The target is a DUF503 domain-containing protein from Acidobacteriota. The site is a largely hydrophobic surface of beta strands, bordered by loops and helices that carry polar and charged side chains.

Target sequence: MAASRSPPREPNRRADNKNMERNIYVGVARLEVHIEDAHSLKEKRSATRPLVERIRNRHQVLIIEADHQDLHQRAGFAISALSTDPVDLESRLQRVEKTVHETWGGSVLAWDVEIIQV

The starting design, an 82-residue minibinder with three helices: SEEDEEEQAELAEAFMQFVQEVEEALEEGDSEEAFERILERFLKRVRDILSAHDPDADVDELLERLKEVLRRRFAAFRRRLR

Co-folded model of the target and the binder:
């Protein structure tokens, strides 16, 4: 394996860029769905698992159930993603929303997105 | 740029490790202590990545903000005992 050596440097790009352009961004989304036929927590998780796994496998986001854990017919999910490019992050979360609508056959009760500059 | 792409890929990989560990901790019924250890490991990895790609960057403030954002989001997701 080639060892990295001190590469010759281009003249420093003046970082007139604010921390916004060089910072990490965290995208967060809240997804709330209705599960019409679930009568137990096991049935709820079986109904929502295909959606959760598809989102996780396609979009490289954290998705966890974060609200309504004790309800059988309602689930609140927190979705988080990290990127150094806020435009790509916004687009990725839009694609997550499309995946939700393509995959979930029931009602979507909420979808909220926030991009947080770190 | 090629350097920015490498940094983004390393950060994405670190985040996915964080995701996997948090998900496992949640399934085991673990809570704040496990999350804090997982978060600290993630933040250390992010520091190493950022410092390797820009040793002059002031990463301490960024890491503190990242820590607070993730702690706040995870605390809001905490489950109450039933």
């Amino acid at each position: 394996m080639a060892a990295s050596r001190s590469p010759p440097r281009e003249p420093n790009r003046r970082a007139d860029n604010k921390n916004m352009e060089r910072n990490i961004y965290v995208g967060v989304a809240r997804l709330e769905v209705h599960i019409e036929d679930a009568h137990s927590l096991k049935e709820k998780r079986s109904a929502t698992r295909p959606l959760v796994e598809r989102i996780r496998n396609r979009h490289q986001v954290l998705i966890i159930e974060a609200d309504h854990q004790d309800l059988h017919q309602r689930a609140g999910f927190a979705i988080s993603a990290l990127s150094t490019d806020p435009v790509d992050l916004e687009s990725r979360l839009q694609r997550v929303e499309k995946t939700v609508h393509e995959t979930w056959g029931g009602s979507v009760l909420a979808w909220d997105v926030e991009i947080i500059q770190v | 740029s090629e350097e920015d792409e490498e940094e983004q890929a390393e950060l994405a990989e670190a985040f996915m490790q964080f995701v996997q560990e948090v998900e496992e901790a949640l399934e085991e019924g673990d809570s704040e202590e496990a999350f804090e250890r997982i978060l600290e490991r993630f933040l250390k990895r992010v520091r190493d990545i950022l410092s390797a790609h820009d040793p002059d960057a002031d990463v301490d403030e960024l890491l503190e903000r990242l820590k607070e954002v993730l702690r706040r989001r995870f605390a809001a997701f905490r489950r109450r005992l039933r």

Binder helix 1 lays F15, V19 and L26 against target L82, L62 and I64, respectively, while helix 3 sets L66 and V69 against target V26, L82, I116 and V118. Salt bridges join binder E23 to target R56 and binder D54 to target R22. Each step alters the working design, the best one so far. All structures and outcomes here are computed predictions, not measurements.

## Step 1: V46F

V46F, in binder helix 2, is expected to hurt badly. The valine only grazes target I24, yet with phenylalanine the binder can no longer be placed reliably on the target. The ring may be too large for the space, disturbing how the binder's helices fit together.

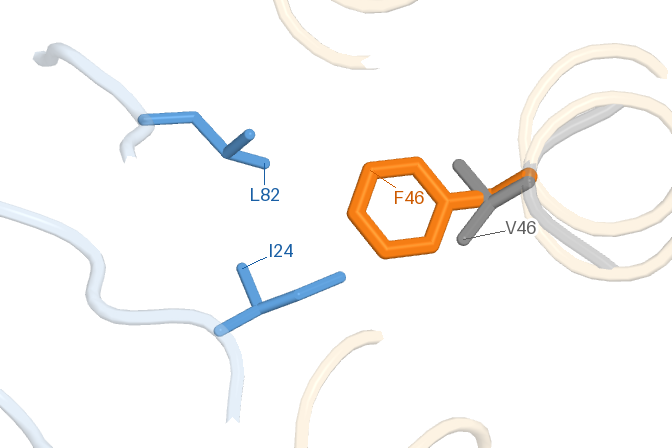
V46F laid onto the earlier pose, with the old side chain gray, the new one orange, and target I24 and L82 blue. Each close-up shows one of several predicted models, with close polar atoms joined by dashes; only those that persist from model to model count as bonds in the text.

## Step 2: V46Q

Glutamine at the same position, V46Q, is also expected to hurt greatly. The light touch on target I24 again gives way to an uncertain pose. Since both an aromatic and a polar replacement fare poorly, the position probably needs a compact hydrophobic side chain, and V46 stays.

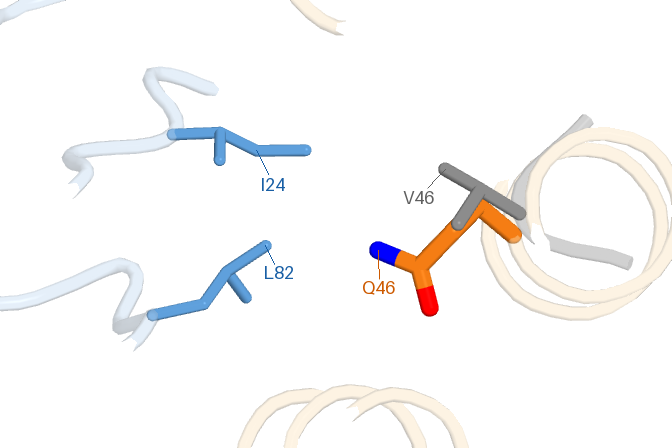
V46Q beside target I24 and L82.

## Step 3: R79K

R79K, in helix 3, should make little difference and is not kept. Arginine brushes target A66 and Q69, whereas lysine keeps the charge but finds no lasting partner. Elsewhere, binder E7 meets target R22 and binder F74 meets target L62 and I64, with no net benefit.

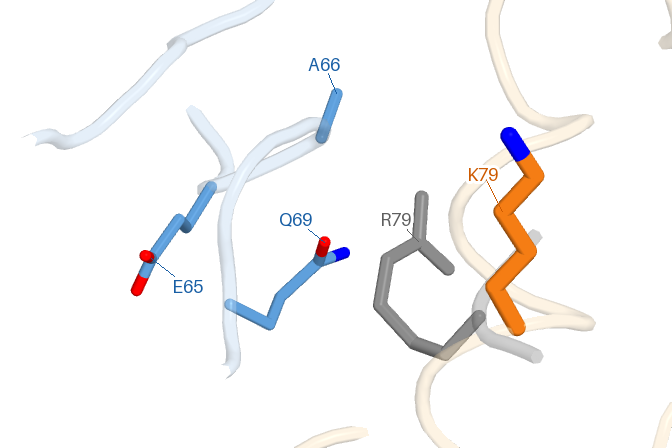
R79K with target E65, A66 and Q69.

## Step 4: D54K

Reversing a charge in a binder loop, D54K is expected to hurt. Aspartate forms a salt bridge with target R22, and the lysine variant has no dependable pose. A likely reason is that attraction to the arginine becomes repulsion, so the starting sequence remains the working design.

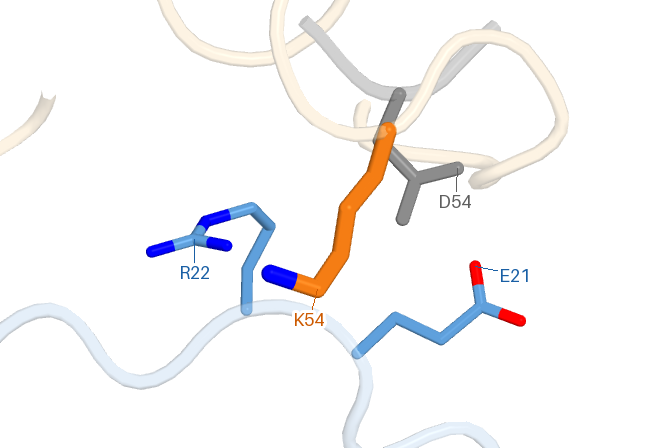
D54K near target E21 and R22.

## Step 5: A12I

A12I, in helix 1, is expected to help a great deal. Alanine makes no consistent contact, but isoleucine reaches lightly to target Q60, L82, S83, D88 and R92, and binder F74 settles against target L62. The larger, branched side chain plausibly fills a gap beside L82. Even polar neighbors can suit it, since their side chains have hydrocarbon stems. I12 enters the working design.

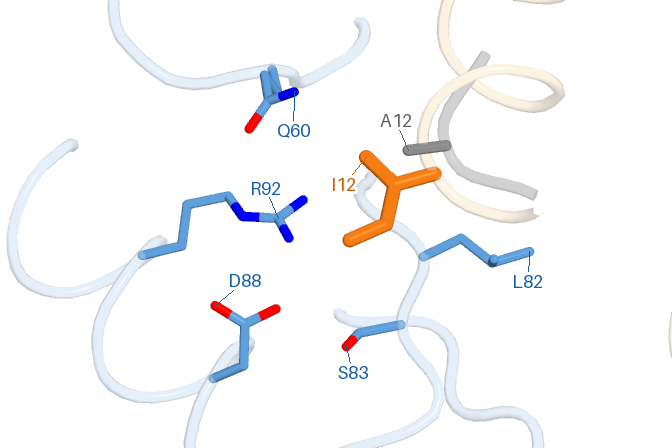
A12I among target Q60, L82, S83, D88 and R92.

## Step 6: Q8R and R73F

Together, Q8R and R73F are expected to help. In helix 1, glutamine hydrogen-bonds to target S83 and T84; arginine keeps the T84 bond and lies against D85. In helix 3, R73 rests on target V28, while phenylalanine spreads over V28, I64, A78, I79 and S80. A ring seems better suited than a charge to this mostly nonpolar patch, but the credit cannot be divided between the changes. Both are carried forward.

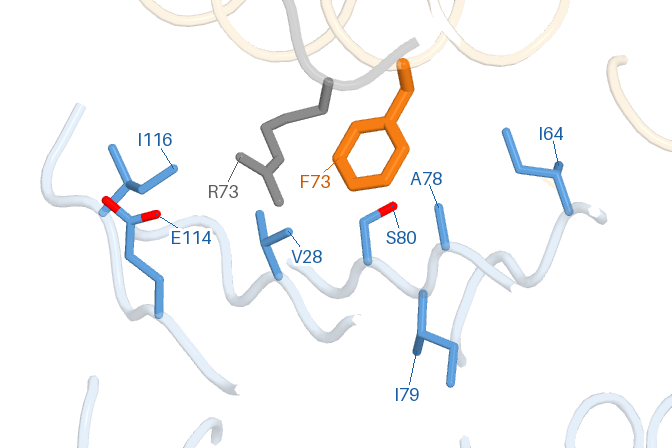
R73F with target V28, I64, A78, I79 and S80.

## Step 7: M16Q

The helix 1 change M16Q is expected to hurt and is dropped. Both side chains lie against target Q60, and binder R8 loses its hydrogen bond to target T84. These contacts offer no clear explanation, though methionine's nonpolar character may matter in a partly buried position.

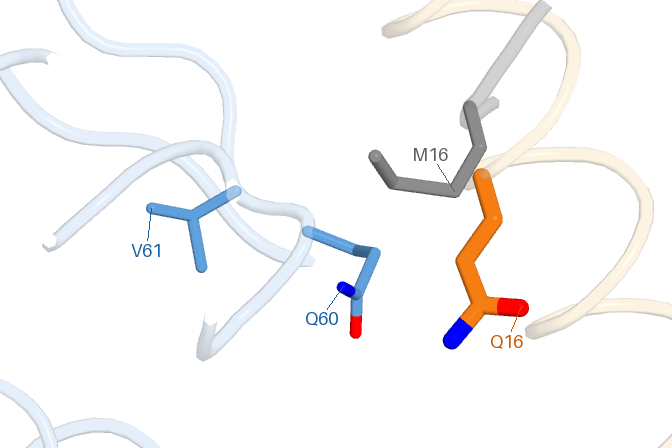
M16Q next to target Q60 and V61.

## Step 8: R37G

No appreciable effect is predicted for R37G, in helix 2, and the working design stands. Neither residue engages the target. The bond from binder R8 to target T84 disappears here too, which suggests that its loss alone does not account for the previous result.

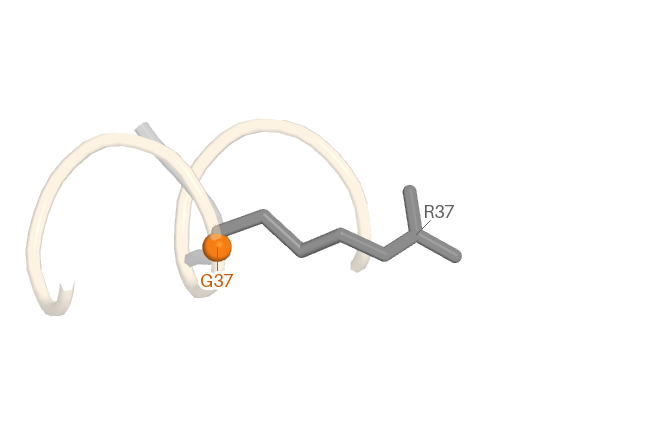
R37G, with no target residue close enough to draw.

## Step 9: V19I

Although it adds just one carbon, V19I is expected to hurt severely. Valine, in helix 1, sits on target L62; isoleucine also reaches V61, while binder L66 parts from target L82. The contacts leave the size of the penalty unexplained, but the fit may already be too snug for extra bulk. Valine stays.

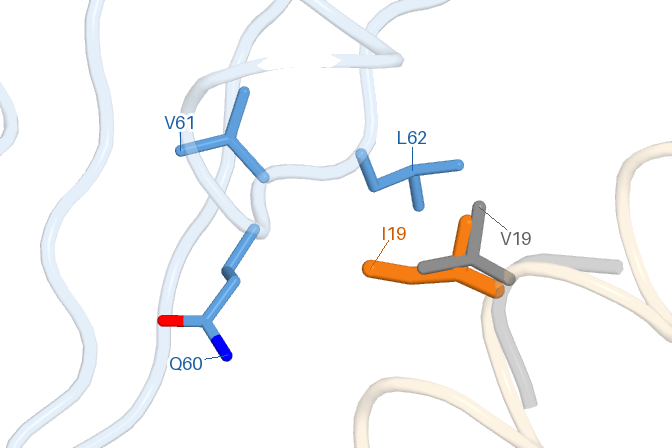
V19I against target Q60, V61 and L62.

## Step 10: R82N

At the binder's C terminus, R82N is expected to be neutral and is not adopted. A faint contact with target D70 goes, as does the bond from binder R8 to target T84. Binder R80 meets target Q69, and binder D54 comes near the similarly charged target E21. The terminal side chain appears to contribute little.

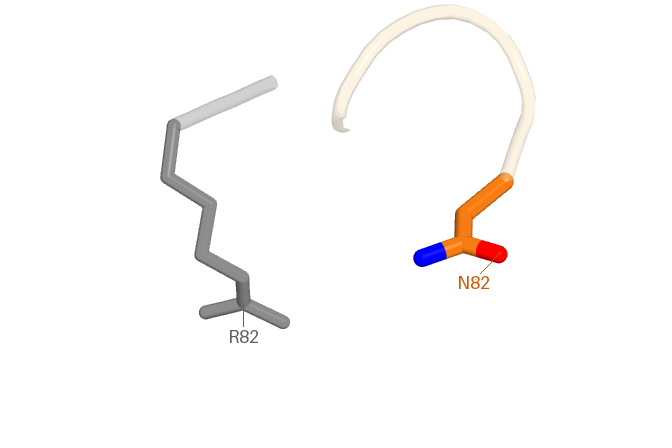
R82N, with the old binder laid onto the new pose and no target residue near enough to show.

## Step 11: E7W and L66S

The pair E7W and L66S is expected to hurt heavily. Beforehand, binder E7 forms a salt bridge with target R22, and binder L66 nestles against target L82 and V118; afterward, no trustworthy pose emerges. Losing a charge pair or putting a small polar group in a hydrophobic contact could each be responsible. Neither change is kept.

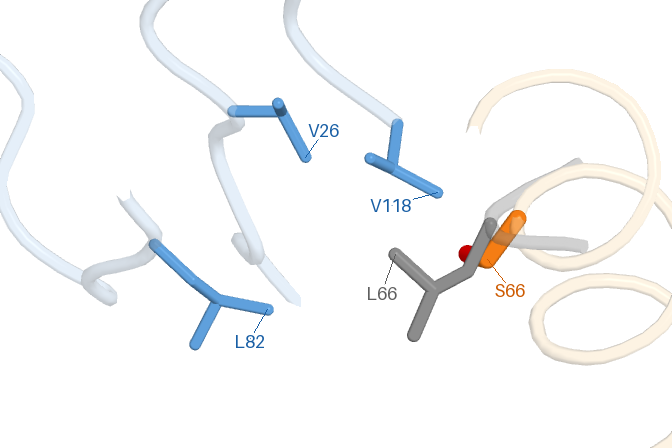
L66S laid onto the earlier pose, with target V26, L82 and V118.

## Step 12: E7W and F73L

Combining E7W with F73L is likewise expected to hurt a great deal. Tryptophan leans on target R22 and T84 in place of the salt bridge, and leucine retains only target V28 from the patch that phenylalanine covers. The binder shifts: its D4 pairs with target R22, while its L62 and L66 leave target R22 and L82, respectively. Reduced coverage of the strands is a plausible cause, but E7W may share the blame, and both are discarded.

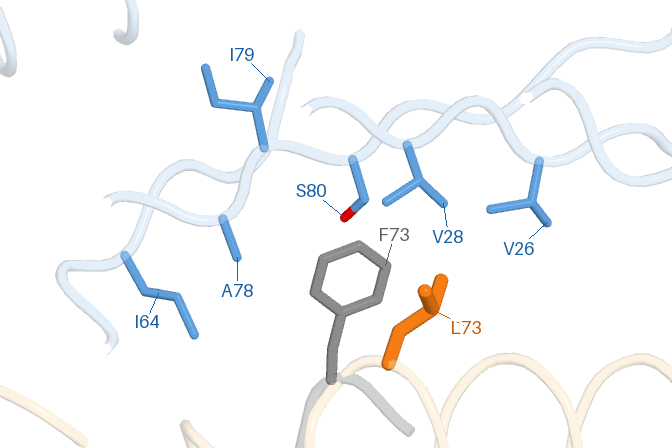
F73L over target V26, V28, I64, A78, I79 and S80.

## Step 13: I12A and D54G

I12A with D54G is expected to hurt sharply, so the working design holds. Alanine gives up isoleucine's light contacts around target L82, and glycine replaces the salt bridge to target R22 with a backbone hydrogen bond. Undoing the large gain of step 5 probably explains much of this, though the cost of D54G alone is unknown.

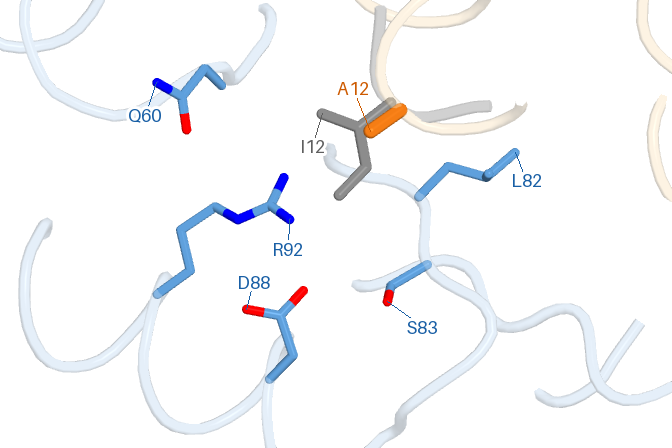
I12A amid target Q60, L82, S83, D88 and R92.

## Step 14: L50V and F73W

Made together, L50V and F73W are expected to hurt. Shortening L50, in helix 2, removes glancing contacts with target R22 and I24. Tryptophan keeps phenylalanine's partners and adds target L62, which binder E23 now also meets. The bigger ring may crowd the site, or valine may weaken the binder's own packing; wider contact evidently guarantees nothing. The pair is set aside.

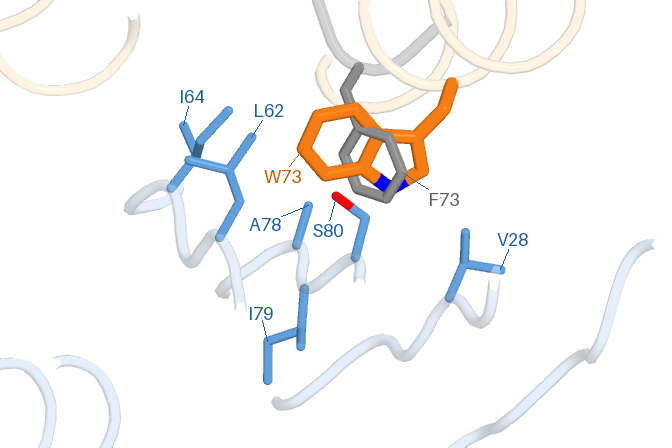
F73W with target V28, L62, I64, A78, I79 and S80.

## Step 15: F15D and E23D

Two aspartates in helix 1, F15D and E23D, are expected to hurt badly and are rejected. F15 spans target S80, A81 and L82, whereas D15 reaches only L82, and binder L66 loses target V118. D23 preserves the salt bridge to target R56. Suspicion therefore falls mainly on placing a charge where a ring covers nonpolar surface, although that change is not tested alone.

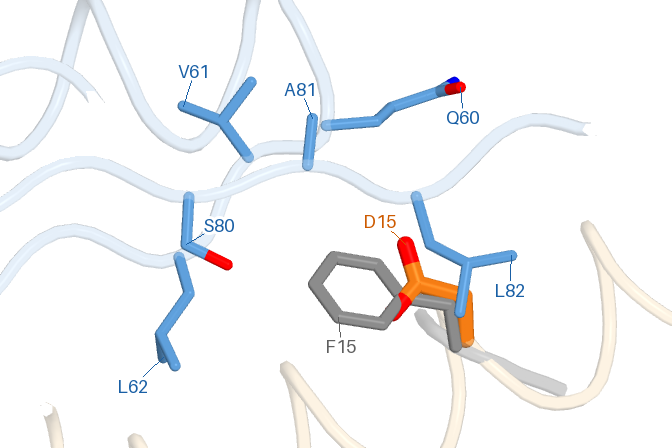
F15D beside target L62, S80, A81 and L82.

## Step 16: F77Y

F77Y, in helix 3, is expected neither to help nor to hurt. Tyrosine presses more fully on target I64 than phenylalanine does, but binder F73 loses contact with target V28. The gain and loss may cancel, and F77 remains.

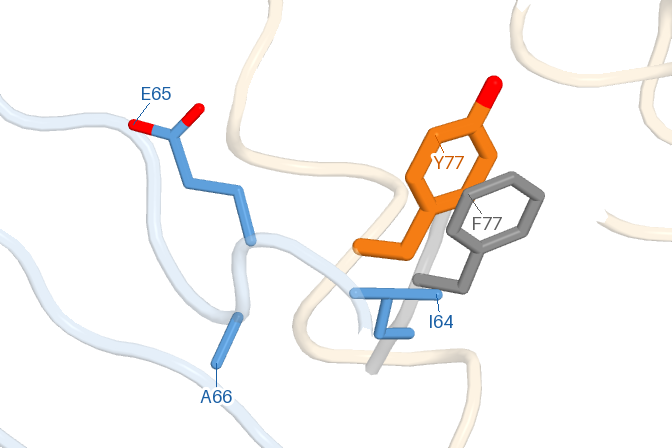
F77Y near target I64, E65 and A66.

## Step 17: R80A

Trimming a side chain late in helix 3, R80A is expected to help. Arginine skims target D67, while alanine lightly meets target I64, E65 and Q69. Binder A76 now rests on target I64 and A66, and binder R72 forms a salt bridge with target E114, although binder R8 loses its bond to target T84 and binder L66 leaves target L82. The smaller residue may let the helix settle closer to the strands. A80 joins the working design.

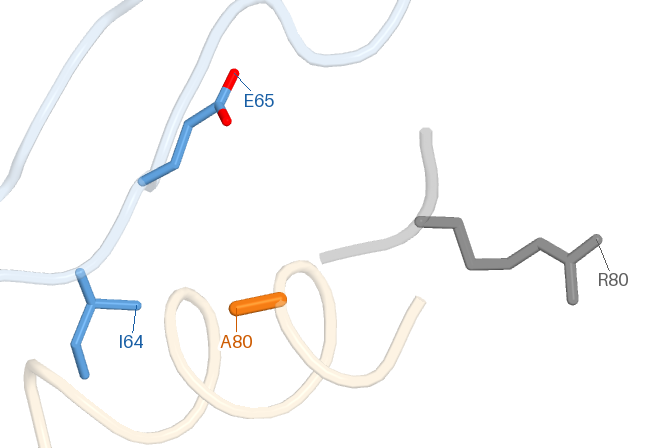
R80A by target I64 and E65, with the old binder laid onto the new pose.

## Step 18: M16T

M16T is expected to hurt greatly and is not kept. Threonine scarcely reaches target Q60, where methionine makes firm contact. Helix 3 also suffers: binder R72, A76 and R79 lose their respective links to target E114, I64 and the A66 backbone. Taken with M16Q, this suggests that a long, nonpolar side chain here helps seat the whole binder.

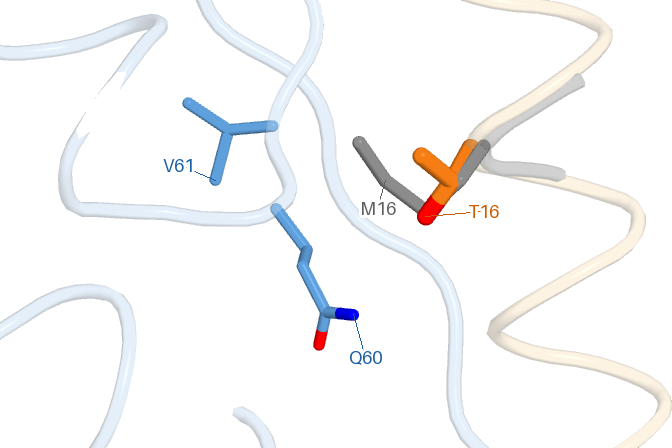
M16T alongside target Q60 and V61.

## The resulting design

The best design overall carries Q8R, A12I, R73F and R80A, and its confidently modelled interface is predicted to be far better than that of the start.

Final sequence: SEEDEEERAELIEAFMQFVQEVEEALEEGDSEEAFERILERFLKRVRDILSAHDPDADVDELLERLKEVLRRFFAAFRRALR

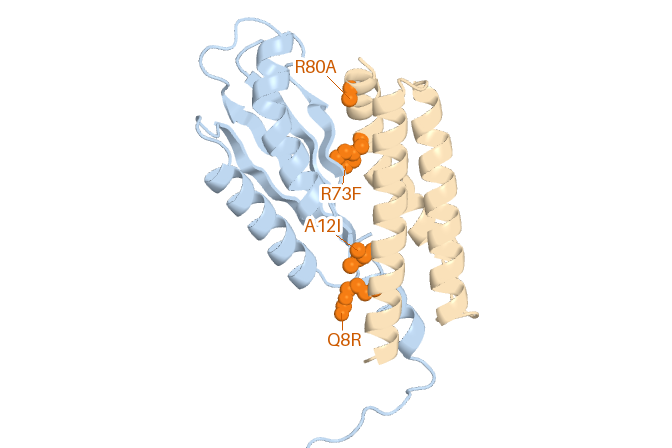
The final complex, with the target pale blue, the binder pale orange and the side chains that differ from the start as orange spheres.

The predictions favor a closely fitted hydrophobic face across the target's strands. On binder helix 1, that means isoleucine at 12, phenylalanine at 15 over target S80 to L82, methionine at 16 beside target Q60, and valine at 19 on target L62, with V22 and L26 extending the surface. On helix 3, binder L62, L66 and V69 cover target I24, V26, I116 and V118. Phenylalanine at 73 features in the best designs, though it is only varied alongside other changes, and alanines at 76 and 80 appear to allow a close approach.

Around that face, the favored design pairs binder E23 with target R56 and binder R72 with target E114, while binder R65 and R79 hydrogen-bond to the target's backbone. The changes tried at binder positions 37, 77, 79 and 82 matter little. The predictions argue against extra bulk at 19, a large or polar residue at 46, a polar one at 16 and a positive charge at 54 facing target R22. On the weaker evidence of paired changes, they also discourage trading the hydrophobic side chains at 15 and 66 for small polar or charged ones.